User: The target is a LysR family transcriptional regulator from Escherichia coli, possibly just one domain of it, and the binder is a 77-residue minibinder.

Target sequence: MMKIEPSILPSLAWFALIVRAGSFSIAASEMGITRAALSQNLKSLEERLNTKLIYRTTRNMSLTEEGQRLYEVLVSALGQIDDAL

Starting binder: MKLSKEELERNREIAKQLVREFHALKRKVEANGGEPTEEEREALEFLKIDVRNGARNIAERNGLDFDELMEEFYAAQ

Structure prediction before any mutation:
């Protein structure tokens, strides 16, 4: 059975959207929330997972190794869900 | 993985809106004496970074020219 609490699932989807859009502000606009709210949600996700997913201190957005691996899994999982619908 | 045609158009429109927001914030700061608060300075920097990162993502995913995208976004003013 799933070890991850269901409440984390929206944050995972938001993380995937940030990566797909390549930009916090573009992703936040797509979601209808502020950039600050999205950034806080990512920080909270990283705290819950006890891992860093996105380097925030660079001029270019880049994924950590953990972030890249998680993103690849999420893309696959979301794709399977999309195929089922 | 390429952005879909719909995603691409939406991201391009949002990027243009971000540029409009950047210029509006700059005008606000100038109207208030030209010295941004720390919050305003950070917002100006993030808007510039996020437009550039959006253009880079589109260019890389869809095989478009980064410089042409940046020109398009900033010309929307």
């Amino acid at each position: 059975m799933m070890k991850i609490e269901p409440s984390i699932l929206p944050s995972l989807a938001w993380f995937a959207l940030i990566v797909r859009a390549g930009s916090f502000s573009i992703a936040a606009s797509e979601m209808g929330i502020t950039r600050a709210a999205l950034s806080q949600n990512l920080k909270s996700l990283e705290e819950r997972l006890n891992t860093k997913l996105i380097y925030r201190t660079t001029r270019n957005m880049s994924l950590t190794e953990e972030g890249q691996r998680l993103y690849e899994v999420l893309v696959s999982a979301l794709g399977q869900i999309d195929d089922a619908l | 993985m390429k952005l879909s045609k719909e995603e691409l158009e939406r991201n391009r429109e949002i990027a243009k809106q971000l540029v409009r927001e950047f210029h509006a914030l700059k005008r606000k700061v100038e109207a208030n004496g030209g010295e941004p608060t720390e919050e305003e300075r950070e917002a100006l920097e993030f808007l510039k970074i996020d437009v550039r990162n959006g253009a880079r993502n589109i260019a890389e995913r869809n095989g478009l020219d980064f410089d042409e995208l940046m020109e398009e976004f900033y010309a929307a003013q």

Where on the target is the site?

Advisor: It spans target V19 to I26, S29, E30, R35, R56, T58 to M61 and Y71, mixing helix, strand and loop. The binder approaches with its first two helices and the loop at its start. All structures and outcomes here are computed predictions, untested by experiment.

User: Would E7M+L18Y+R52M likely compromise the binder's hold on the target?

Advisor: Yes, severely, by prediction. In the starting binder, E7 forms a salt bridge with target R20, L18 rests against target S25, and R52 hydrogen-bonds to the backbone of target R59. The variant has no reliable placement. Methionine can replace neither polar link, and tyrosine may be too bulky.

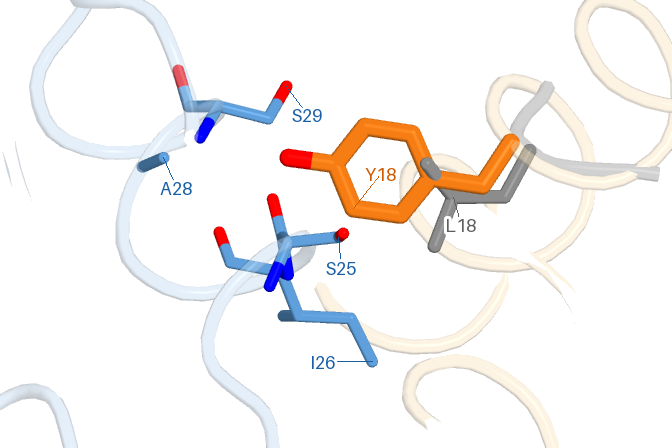
L18Y on the earlier pose near target S25, I26 and S29, with the old side chain gray, the new one orange and target residues blue. In every panel, a dashed line is a polar contact in that particular model; the discussion ignores those that don't recur across predictions.

User: Is E7R+D50S+N57S an upgrade?

Advisor: No, a large predicted downgrade, with no dependable pose. Binder D50 hydrogen-bonds to target S23 and S25 and pairs with R35, while binder N57 bonds to the backbone of target R20 and A21. Serines may be too short for these roles, and arginine at 7 would face target R20 with a like charge.

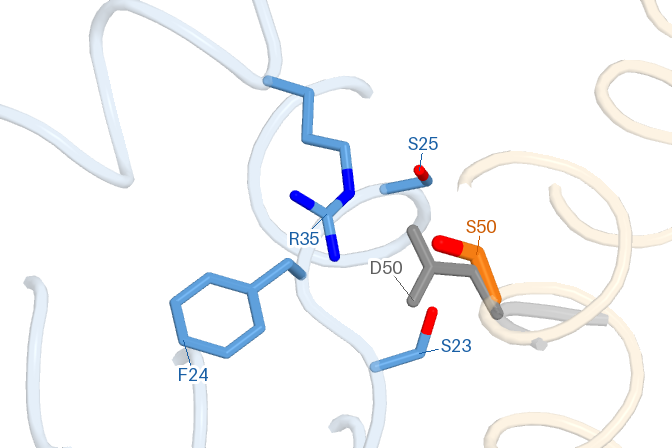
D50S on the earlier pose, with target S23, S25 and R35.

User: Does E45V+D50E+N57L improve or worsen binding?

Advisor: It worsens predicted binding greatly, leaving the placement uncertain. Binder E45 has no steady contact to lose. Glutamate keeps the charge at 50 but extends its reach, and leucine's side chain cannot make the hydrogen bonds of binder N57.

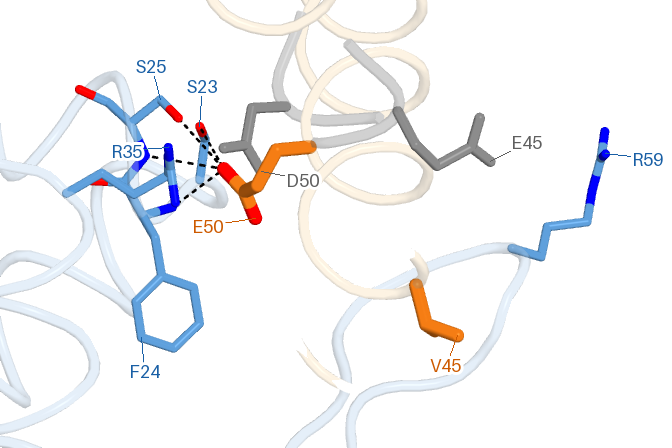
D50E and E45V, with target S23, S25, R35 and R59.

User: Up, down, or flat: binding after L3R+R10E+N57F?

Advisor: Far down in the prediction, with no convincing complex. Binder L3 lies against target R20, and binder R10 against target E30, so both mutations could introduce repulsion. Phenylalanine at 57 also gives up hydrogen bonds to the target backbone.

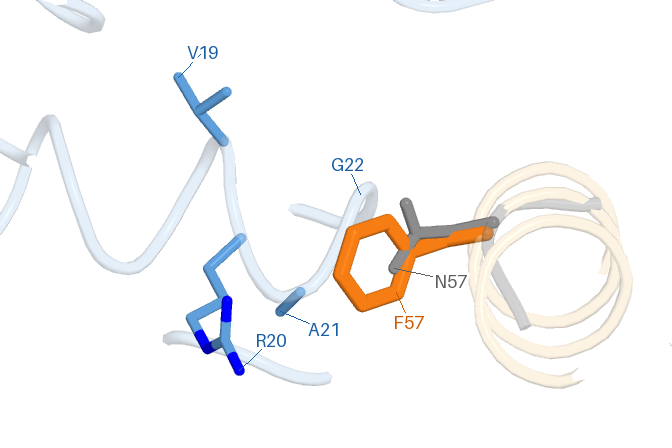
N57F on the earlier pose, with target R20, A21 and G22.

User: Could F46N+D50E+R52F cost the binder some grip?

Advisor: Yes, the modelled grip loosens sharply and no clear pose remains. The variant removes the ring that leans on target R35, lengthens the acid beside it and drops the arginine that bonds to target R59. Their separate effects are unknown.

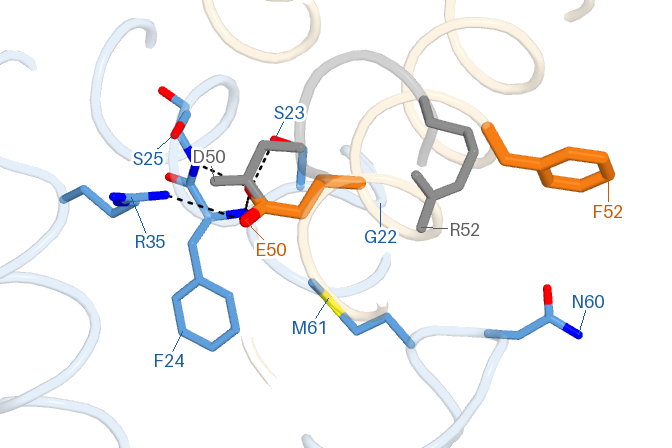
D50E and R52F, with target S23, S25, R35 and N60.

User: Would E7F+L18I+R61K likely weaken the hold?

Advisor: Yes, the predicted hold is far weaker, with no trustworthy arrangement. Binder E7 and R61 both engage target R20, by salt bridge and by a bond to its backbone respectively. Phenylalanine cannot pair charges, lysine offers fewer hydrogen-bonding options, and isoleucine changes the shape facing target S25.

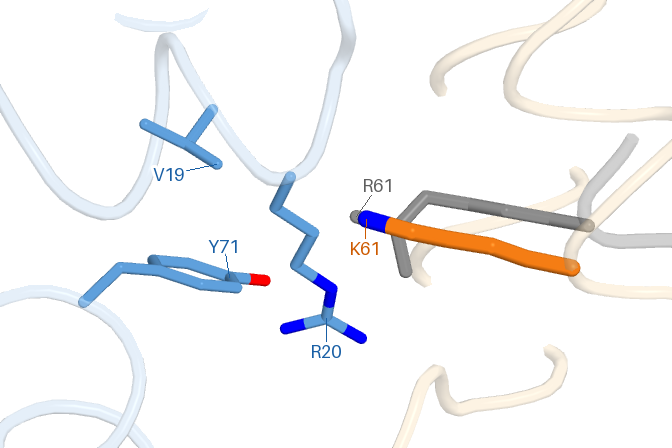
R61K, with target V19, R20 and Y71.

User: Is R10N+N11L+D50E an upgrade?

Advisor: No, a steep predicted downgrade, and the binder finds no settled position. Binder R10 and N11 originally touch target E30 and I26. Leucine seems reasonable beside isoleucine, but this is another loss involving D50E, which suggests that length matters at 50.

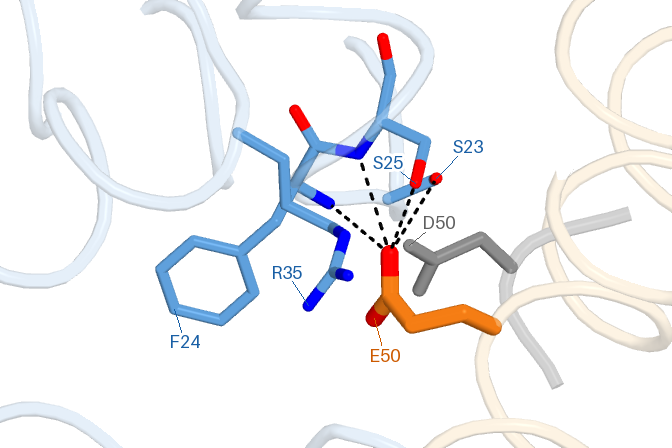
D50E, with target S23, F24, S25 and R35.

User: Can you tell me whether L3H+I14K+D50G improves or worsens binding?

Advisor: It is predicted to worsen it greatly, with the pose unresolved. Binder I14 nestles against target I26, S29 and E30, where lysine may fit poorly. Glycine removes the acid at 50 altogether, and histidine alters the contact with target R20.

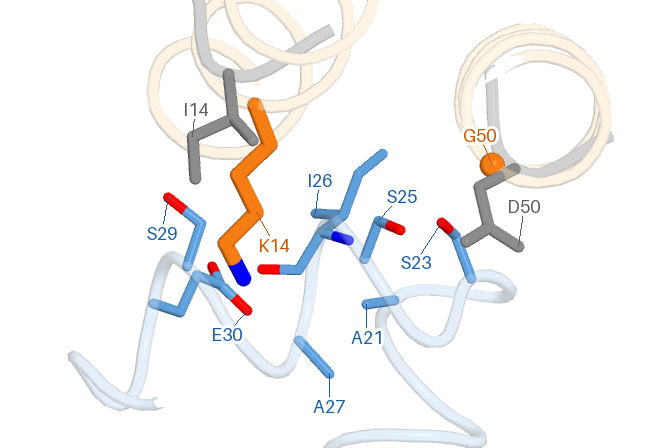
D50G and I14K on the earlier pose, with target S25, I26, S29 and E30.

User: Up, down, or flat after I49V+D50S+R52D?

Advisor: Predicted binding is far down, without a credible pose. Binder I49 only grazes target R59. The likelier causes are losing the charge that pairs with target R35 and the arginine that bonds to the backbone of target R59.

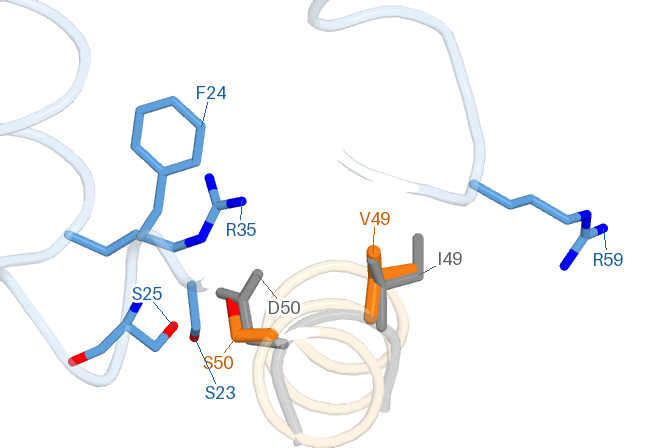
D50S and I49V on the earlier pose, with target S25, R35 and R59.

User: Could N11Q+I14V+D50Q cost some grip?

Advisor: Yes, much of it in the prediction, and the placement becomes unreliable. Binder positions 11 and 14, both against target I26, grow and shrink respectively. Glutamine at 50 can hydrogen-bond but cannot form a salt bridge with target R35.

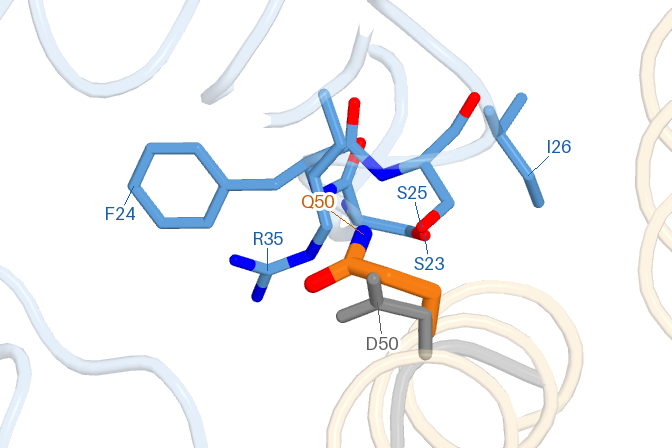
D50Q on the earlier pose, with target S23, S25 and R35.

User: Would F46N+N53D+E71A likely compromise the hold?

Advisor: Unlikely; the predicted hold tightens, making this the best design so far. Binder N53 merely brushes target G22 and R59 to M61, whereas D53 sits against target S23 and forms a salt bridge with target R56. Binder D50 now pairs with that arginine too, and the binder's own R56 bonds to the backbone of target R59.

Binder N46 still touches target R35, and position 71 has no steady contact before or after. The added acid is a plausible cause, though it is not isolated. All three mutations carry forward.

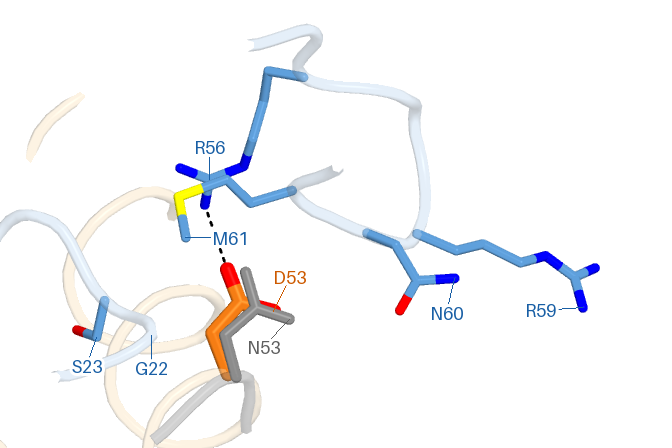
N53D, with target S23, R56, R59 and N60.

User: Is I49S an upgrade on that?

Advisor: Yes, a predicted upgrade, and it is kept in the best design so far. Isoleucine scarcely reaches target R56, while serine hydrogen-bonds to it. A small hydroxyl seems to suit this charged neighbor, even though binder R56 loses its bond to target R59.

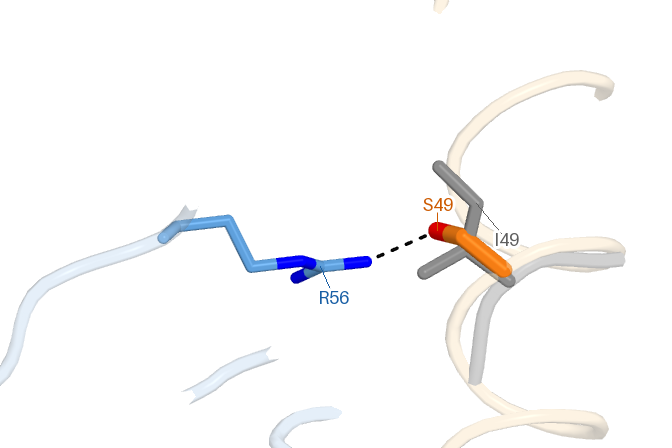
I49S, with target R56.

User: Does L18T improve or worsen binding?

Advisor: It worsens predicted binding substantially. Both leucine and threonine lie against target S25, so the contacts do not explain the drop. Threonine is smaller and less favorable in helices, which might matter.

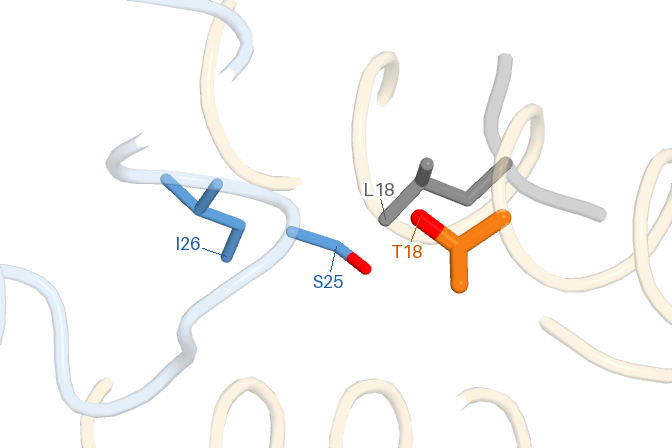
L18T, with target S25 and I26.

User: Up, down, or flat: binding after L18M+S49T+D50F?

Advisor: Far down by prediction, and the binder adopts a different pose. Binder M18 moves from target S25 to Y71, and T49 skims target S62 instead of bonding to R56. Binder F50 lies against target V19, M61, S62 and L63. These new contacts apparently cannot make up for the lost polar network.

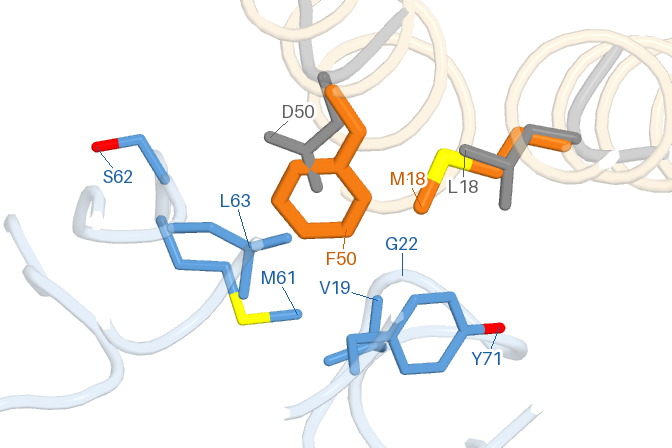
D50F and L18M, with the old binder laid onto the new pose, near target V19, M61, L63 and Y71.

User: Could D50N cost some grip?

Advisor: Yes, the predicted grip loosens drastically, leaving no dependable pose. Asparagine is almost the size of aspartate but is neutral, so it cannot keep the salt bridges to target R35 and R56. This lone mutation points to the charge itself as important.

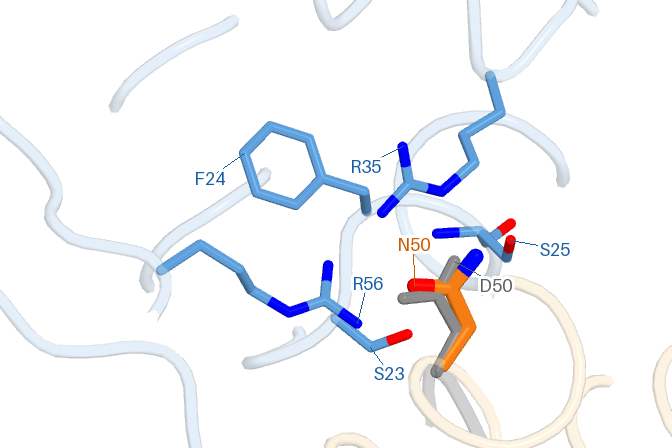
D50N on the earlier pose, with target S23, S25, R35 and R56.

User: Would N11F+N46Y+D50E likely compromise the hold?

Advisor: Yes, heavily, and the prediction settles on no clear complex. Large rings replace the asparagines facing target I26 and R35. The starting binder accommodates a ring at 46, so suspicion falls more on position 11 or the longer acid at 50.

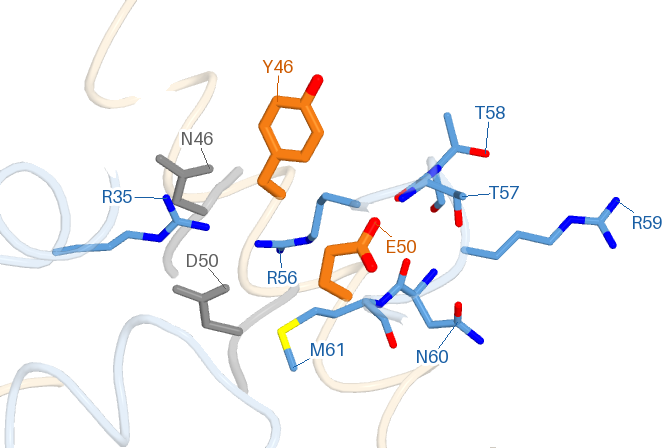
D50E and N46Y on the earlier pose, with target R35, R56 and R59.

User: Is N11F+E40Q+D53N an upgrade?

Advisor: No, a large predicted downgrade with an uncertain placement. Binder E40 has no steady contact, while D53N removes a charge paired with target R56. The starting binder has a pose despite carrying N53, so phenylalanine beside target I26 may share the blame.

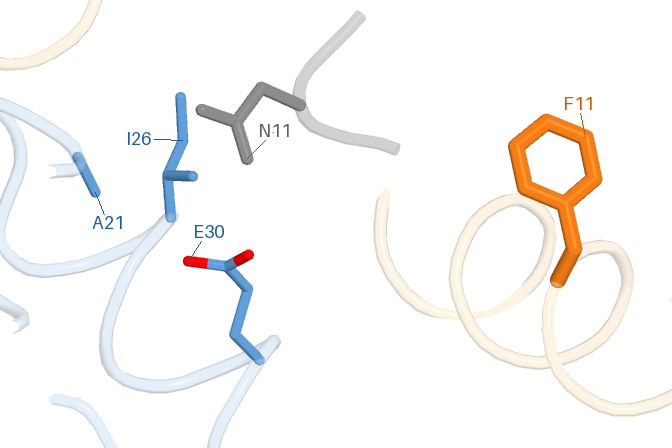
N11F on the earlier pose, with target A21, I26 and E30.

User: Can you tell me whether N11H+K48E+A76V improves or worsens binding?

Advisor: It improves predicted binding, and all three mutations are kept. Binder N11 touches only target I26, whereas H11 rests against target A21, I26 and E30 and hydrogen-bonds to E30. Histidine offers a flat ring with a hydrogen-bond donor, which phenylalanine lacks. Binder positions 48 and 76 have no steady contact either way, so N11H is the likeliest contributor, although K48E could help through overall charge.

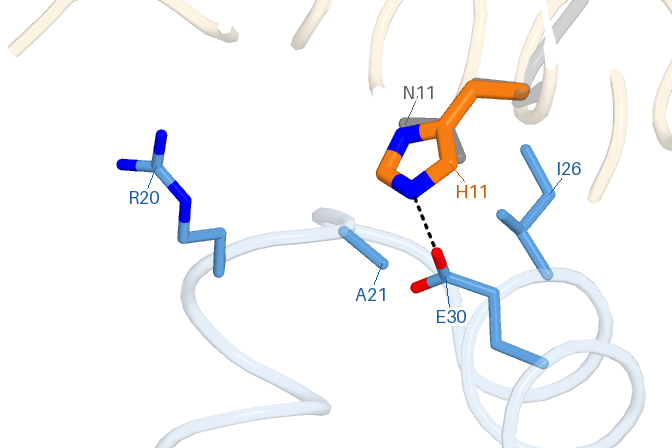
N11H, with target R20, A21, I26 and E30.

User: Which design is best overall?

Advisor: That last variant, which is the starting binder with N11H+F46N+K48E+I49S+N53D+E71A+A76V. It is predicted to bind far better than the start, and its interface is modelled with confidence.

Final binder: MKLSKEELERHREIAKQLVREFHALKRKVEANGGEPTEEEREALENLESDVRDGARNIAERNGLDFDELMAEFYAVQ

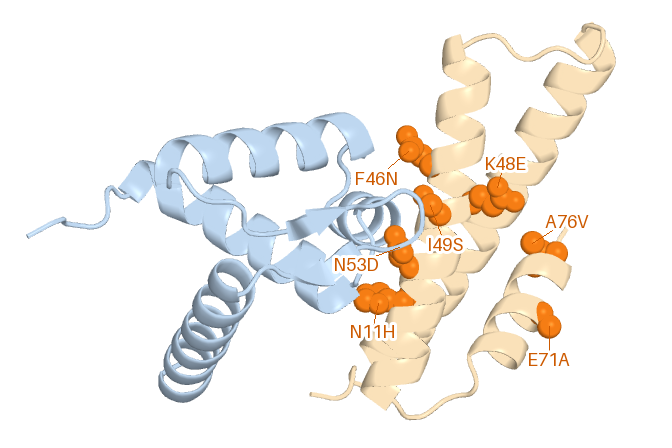
The whole final complex, with the target pale blue, the binder pale orange and side chains that differ from the start as orange spheres.

User: What does this target want from a binder?

Advisor: The predictions favor short acidic and polar side chains facing its arginines. Binder D50 is central, linking target S23, S25, R35 and R56. Every variant replacing it fares far worse, though only D50N is tested alone. Aspartate at binder 53 and serine at 49 also engage target R56, while asparagine at 46 suffices beside target R35.

On the binder's first helix, they favor histidine at 11 and hydrophobic I14 against target I26 and E30, leucine at 18 against target S25, and R10 paired with target E30. Around target R20, the best design retains binder K2, L3 and E7, with N57 and R61 bonding to the target backbone. Support for these retained residues is weaker, as none but L18 is mutated alone.

The predictions argue against neutralizing D50 or putting threonine at binder 18. Less directly, they also discourage a longer acid at 50, phenylalanine at 11, and removing the polar partners of target R20.